# Designing a nanobody against a halobacterial UspA domain

The surface this nanobody covers on its target, a UspA domain-containing protein from Halobacteria, is largely helical, with exposed tryptophans and a leucine lying beside a run of glutamates. Nothing here has been measured: every structure and every outcome is a computed prediction.

Target sequence: MAKEMLVPFDGSERSRRALEYTLTEYPEAAITAIHVLNPAEWGYNSTGSGLGKRWYEEAREESEEVRAEATALAEEHGATVSTTTADGTPGETIAEYVAEHDVDHVAIGSHGRSGPKRLLLGSVAETVARSVSIPVTIIG

Starting nanobody: EVQLVESGGGLVQPGRSLTLSCAASGFTISDTAMGWYRQAPGKQRELVAAILRGGTDYADSVKGRFTISRDNAKNSIYLQMNSLRPEDTALYYCAAKLRGDDRLYWGQGTQVTVSS

Predicted structure:
Amino acid sequence: MAKEMLVPFDGSERSRRALEYTLTEYPEAAITAIHVLNPAEWGYNSTGSGLGKRWYEEAREESEEVRAEATALAEEHGATVSTTTADGTPGETIAEYVAEHDVDHVAIGSHGRSGPKRLLLGSVAETVARSVSIPVTIIG
Amino acid sequence: EVQLVESGGGLVQPGRSLTLSCAASGFTISDTAMGWYRQAPGKQRELVAAILRGGTDYADSVKGRFTISRDNAKNSIYLQMNSLRPEDTALYYCAAKLRGDDRLYWGQGTQVTVSS
Repeated sequence: MAKEMLVPFDGSERSRRALEYTLTEYPEAAITAIHVLNPAEWGYNSTGSGLGKRWYEEAREESEEVRAEATALAEEHGATVSTTTADGTPGETIAEYVAEHDVDHVAIGSHGRSGPKRLLLGSVAETVARSVSIPVTIIG
Repeated sequence: EVQLVESGGGLVQPGRSLTLSCAASGFTISDTAMGWYRQAPGKQRELVAAILRGGTDYADSVKGRFTISRDNAKNSIYLQMNSLRPEDTALYYCAAKLRGDDRLYWGQGTQVTVSS
């Protein structure tokens, strides 16, 4: 059976390293790069129309570019990856994805593009490590 | 190193105008989604104006009275507030959404008080 690997990917240096690690160390795995958007942070909610919806629509378009970065990185390593975009609180959304798709292993960067640099572990990586029962590799 | 610094708030009479400024550093604003939020005492922060790749947009409560604009040379955005009303009284925040970030970047806010 092929190992199912999940790599949270936002285009940051650490998320790129996490994907490179996975491509190199698990060349036979089925790898999915997941980009998580948090629309609540932009004032969008599922019941409202209006201003936050335009932020969300633009973010979805930008996410296509982020997913293309993941594909390009895999191509540089002679490989392919599946990509997807999900909405929600990042740590919770990743944990839900792990449960729903029978993910075997998560490889995640220690921090995203933004976050306190003086912390050893970002809040998303910590949440995922605490929330799932599968191996989680943290790339720093 | 991303910073947003608002200025231009103050006390004004109803019907008057104010211009808020937001100076950005640590990134170039030209292709960055940016906006103005406000928070009145005891209320939730609300988005009132945004400048995006697809143009500008406004909350219904300020349409026709407020105008958001961008000056790339000064790396700044502005909010022109005309026909001010007491209900516009709030702490006004500048916000930016940078590509690949899971959060907005915020300024410290500038107070606008509309009172007779």

At the start, the binder's A33, L47, A50, L52, K97 and L104 surround target W55, while its R53, K97 and R99 pair with target glutamates. Each mutant is made from the baseline, the best design so far, and compared with it.

Mutant 1. R53K/K97W/R99M is predicted to bind worse. In the baseline, binder R53 in CDR2 forms a salt bridge with target E65, while in CDR3, K97 pairs with target E62 and R99 with E65 and E69. The mutant has no reliable modelled pose, so its contacts are unknown. Removing two positive charges opposite an acidic helix is a likely cost, though no single mutation can be blamed.

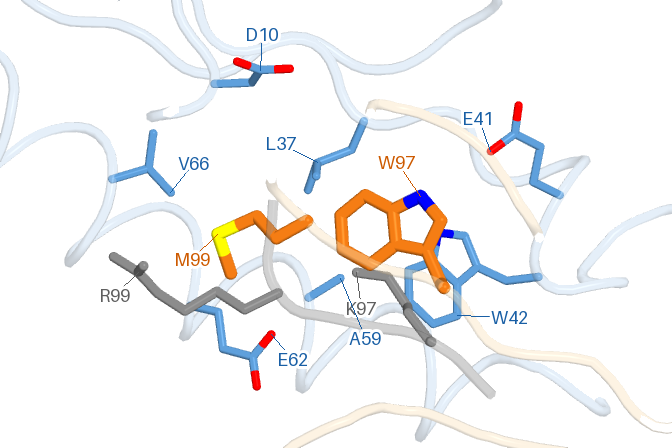
K97W and R99M, with old side chains in gray, new ones in orange, and target residues including W42, E62 and V66 in blue. Each close-up shows one of several predicted models, with close polar atoms joined by dashes; the text follows the consensus of the predictions, so the two can differ.

Mutant 2. With G55R, predicted affinity is lower. Binder G55, in CDR2, only grazes target R54, and the mutant cannot be placed with confidence. A second arginine here may repel the target's, or the loop may need glycine's flexibility.

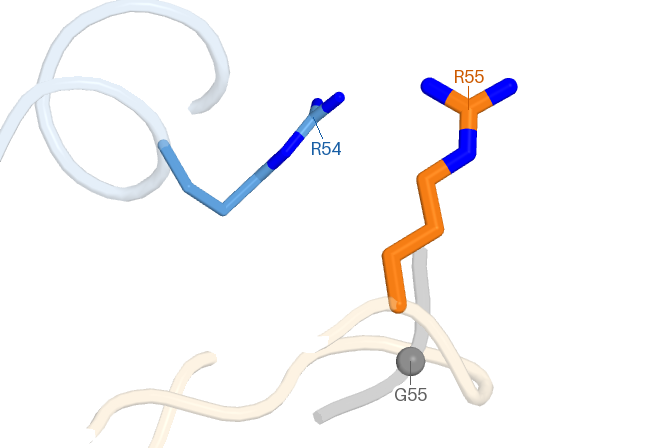
G55R beside target R54.

Mutant 3. K97Y/G100D/D102K is expected to be a weaker binder. Binder K97 lies against target W42 and W55 and pairs with E62, whereas G100 and D102 hardly reach the target. The new arrangement is uncertain, but tyrosine cannot keep the salt bridge, and an aspartate at 100 could be repelled by target D10.

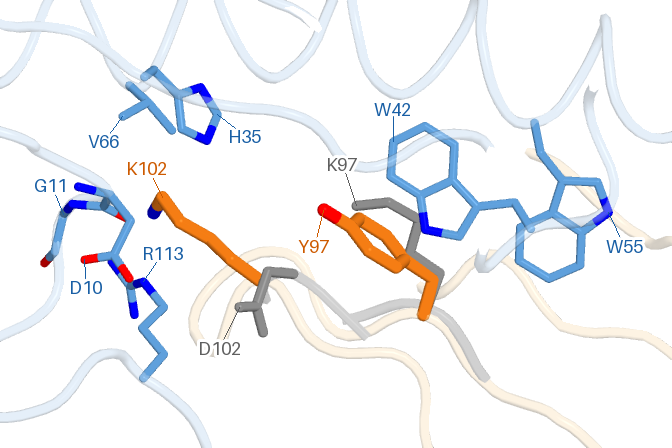
D102K and K97Y, overlaid on the baseline pose, with target D10, W42, W55 and R113.

Mutant 4. Predicted binding is reduced for L52K/D102E. Binder L52 rests on target R54, W55 and E58, while D102 only skims N38, E41 and V124. No dependable pose emerges. Lysine may be a poor substitute in a nonpolar contact beside a target arginine, although the longer acid at 102 could also contribute.

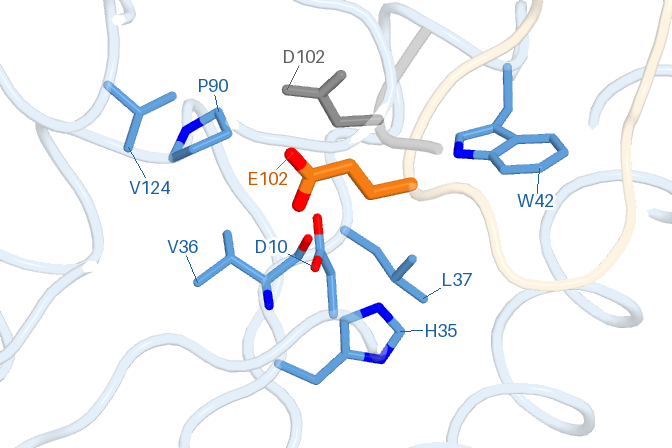
D102E with target H35, L37, W42 and P90.

Mutant 5. R99H on its own is predicted to destabilize the complex. The binder's arginine bridges to target E65 and E69, and the histidine's placement is unresolved. Being shorter and mostly uncharged, histidine probably cannot replace those bridges, which suggests that reach and positive charge matter here.

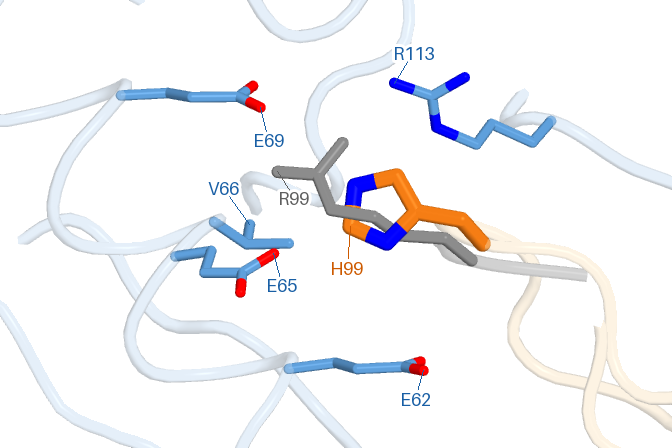
R99H with target E62, E65, V66 and E69.

Mutant 6. D101T leaves predicted binding essentially unchanged. Binder D101 brushes target R113 and S114, and threonine makes no consistent contact, as suits a position at the edge of the site. A backbone hydrogen bond from binder R53 to target E58 also disappears, without evident cost. The mutation is not kept.

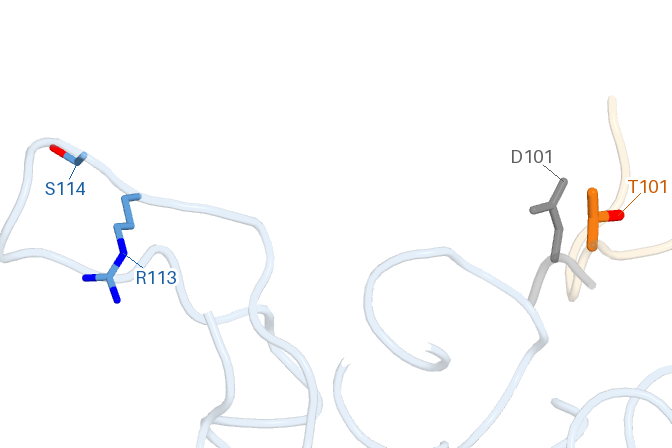
D101T near target R113 and S114.

Mutant 7. Predicted affinity is lower with A33D. Binder A33, in CDR1, sits against the ring of target W55. The mutant yields no trustworthy pose, but a carboxylate here would probably have to shed water without gaining a charged partner, and target E58 nearby could repel it.

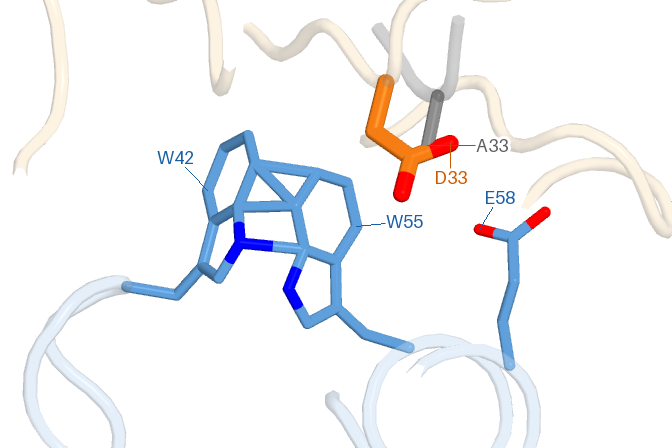
A33D with target W42, W55 and E58.

Mutant 8. Y58F/K97R/Y105F is predicted to bind better and becomes the baseline. Binder R97 keeps lysine's contacts with target W42, W55 and E62 and also reaches A59. Binder F105 settles against target S114, which tyrosine only grazes, while F58 remains marginal to target L51. Binder R99, G100 and D101 gain hydrogen bonds to target R113, H35 and S114 respectively, though L104 loses contact with E41. Arginine's broader surface with the same charge may help, but the three mutations are not tested separately.

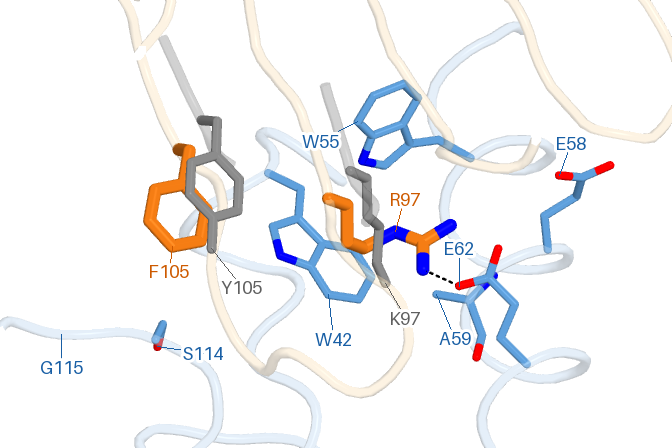
K97R and Y105F with target W42, W55, A59, E62 and S114.

Mutant 9. R99Q/G100D/L104E is expected to be a much weaker binder. In the baseline, binder R99 pairs with target E65, the G100 backbone bonds to target H35, and L104 covers target W42 and W55. No convincing pose remains. Losing a positive charge and adding two acids probably suits this acidic surface badly, especially with one acid facing the tryptophans.

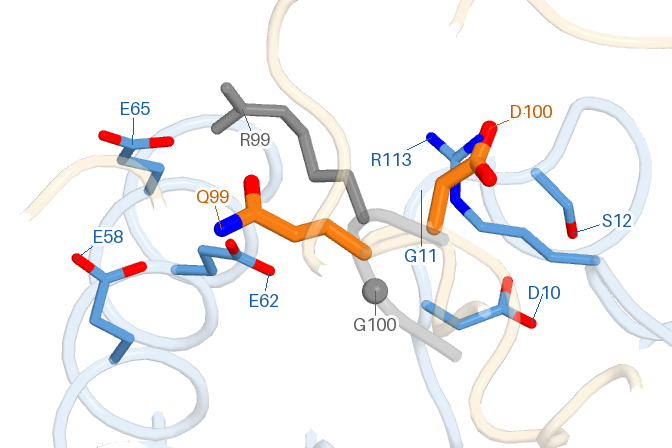
G100D and R99Q, superimposed on the baseline pose, with target D10, E62, E65 and R113.

Mutant 10. For L52A/F105R, predicted binding is reduced. Binder A52 scarcely reaches target R54, W55 and E58, all of which leucine covers, and R105 loses phenylalanine's packing against target S114. Other contacts shift: binder L47 leaves target W55, and binder R53 trades target E65 for E61. Thinner packing around W55 is a plausible cause, though neither mutation is isolated.

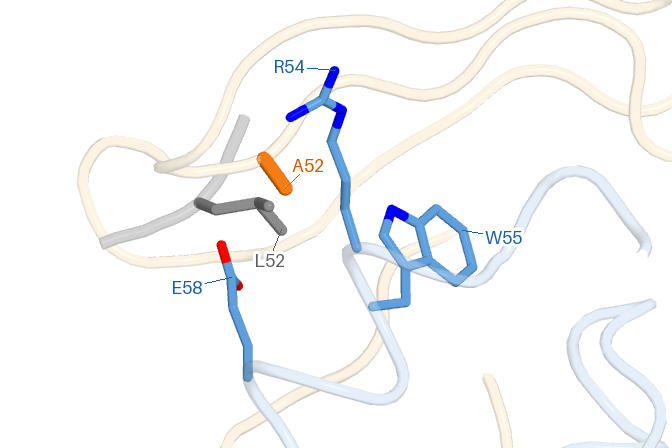
L52A with target R54, W55 and E58.

Mutant 11. G35V/D57W/R99W is predicted to destabilize the complex severely. Binder G35 lies at the fringe of target W55, D57 rests on target L51 and pairs with R54, and R99 pairs with target E65. The new contacts cannot be read reliably. Tryptophans can form neither salt bridge, and three bulkier side chains may also crowd the interface.

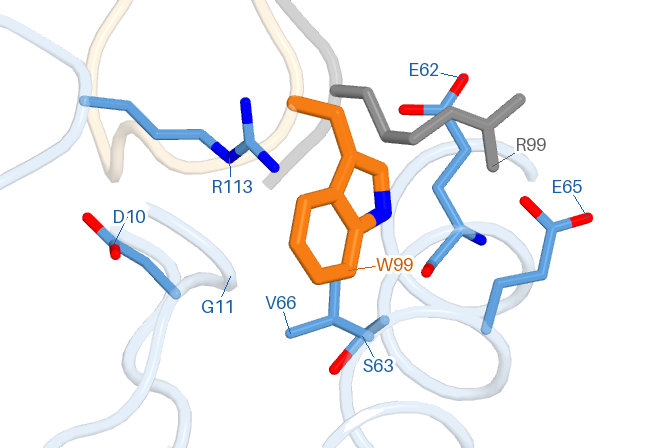
R99W, laid onto the baseline pose, with target E62, E65, V66 and R113.

Mutant 12. With D102S, predicted affinity is higher, and the mutation is carried forward. By this stage binder D102 lies against target L37 and P90. Serine keeps the L37 contact, and its backbone gains a hydrogen bond to target W42. A small, neutral side chain probably fits this partly nonpolar spot better than a charged one.

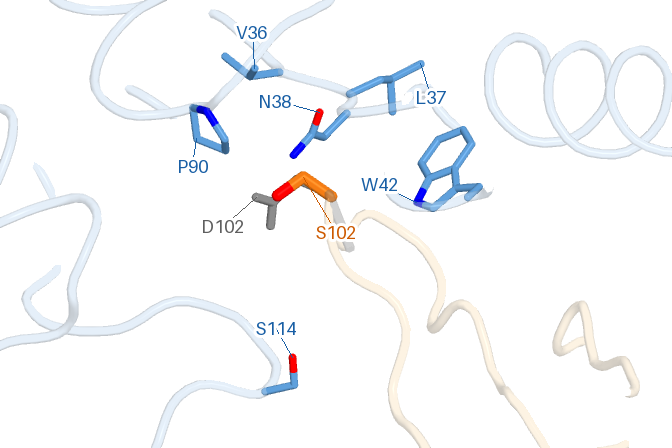
D102S with target V36, L37, N38, W42 and P90.

Mutant 13. D101Q/F105R is expected to be a stronger binder, and both mutations join the baseline. Binder Q101 gives up aspartate's hydrogen bond to target S114 and only brushes D10 and W42, while R105 loses the S114 packing and finds no steady partner. Binder R99 loses its backbone bond to target R113, but also their close approach of like charges. That relief may help, but the contacts do not clearly explain the gain. Since F105R also appears in mutant 10, L52A now looks the likelier problem there.

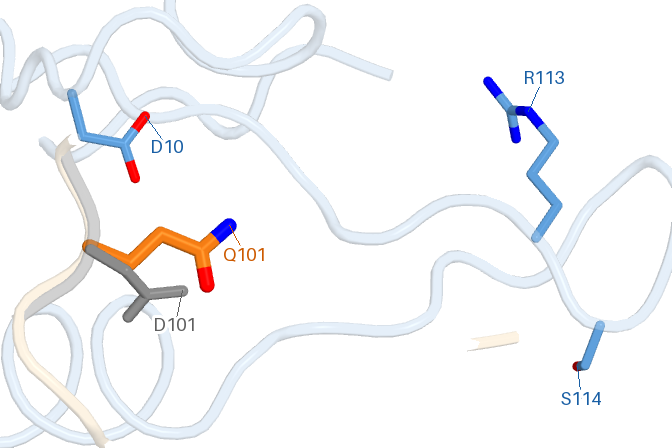
D101Q with target D10, R113 and S114.

Mutant 14. R53L/R97A is predicted to bind far worse. Binder R53 lies along target E58 and pairs with E65, while R97 contacts target W42, W55 and A59 and pairs with E62. The mutant has no credible pose. Losing both salt bridges and leaving a gap beside the tryptophans could account for so large a drop.

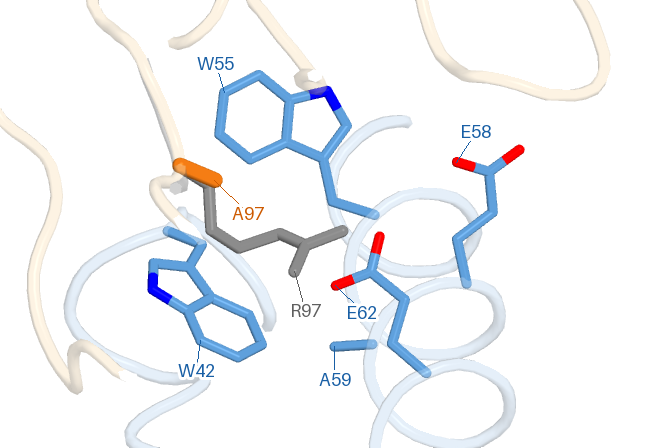
R97A, overlaid on the baseline pose, with target W42, W55, A59 and E62.

Mutant 15. Predicted binding is improved by G35A/R103N, and both mutations are kept. Binder A35 sets a methyl group against target W55, which glycine hardly reaches. Binder N103 hydrogen-bonds to target N38 and rests on E41, which arginine only skims. Binder Y37 and R97 gain hydrogen bonds to target W55, and S102 a backbone bond to target N38, although R99 loses its bridge to E65. A closer fit seems to outweigh that loss, and either mutation could be responsible.

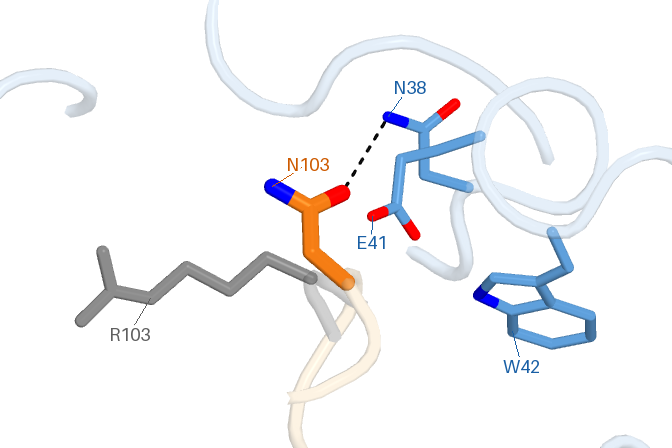
R103N with target N38, E41 and W42.

Mutant 15 is the best design overall. It differs from the start by G35A/Y58F/K97R/D101Q/D102S/R103N/Y105R, its interface is modelled with confidence, and its predicted affinity is far higher.

Final nanobody: EVQLVESGGGLVQPGRSLTLSCAASGFTISDTAMAWYRQAPGKQRELVAAILRGGTDFADSVKGRFTISRDNAKNSIYLQMNSLRPEDTALYYCAARLRGQSNLRWGQGTQVTVSS

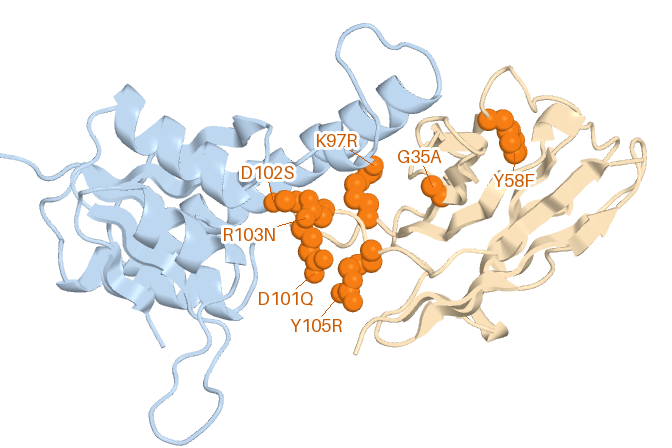
The final complex, with the target in pale blue, the binder in pale orange, and side chains that differ from the start as orange spheres.

So what does this target want? The predictions favor a snug nonpolar pocket around target W55, built from small alanines at binder positions 33, 35 and 50 and leucines at 47, 52 and 104. Binder Y37 adds hydrogen bonds to both target W42 and W55.

Around that pocket, they favor complementary charges. Binder R97 both lies against the tryptophans and pairs with target E58 and E62, while R53 meets target E65, R99 meets target E69, and D57 meets target R54. Further along CDR3, small neutral residues are preferred: binder G100, S102 and N103 hydrogen-bond to the target stretch from H35 to N38, partly through backbone atoms. Binder positions 101 and 105 appear more tolerant.

The predictions argue against an acid at binder position 33, arginine at 55 and histidine at 99, each tested alone. Combined mutants also suggest avoiding charged or shortened replacements for the pocket leucines, and any swap that strips the positive charge from 97 or 99, including to a large aromatic.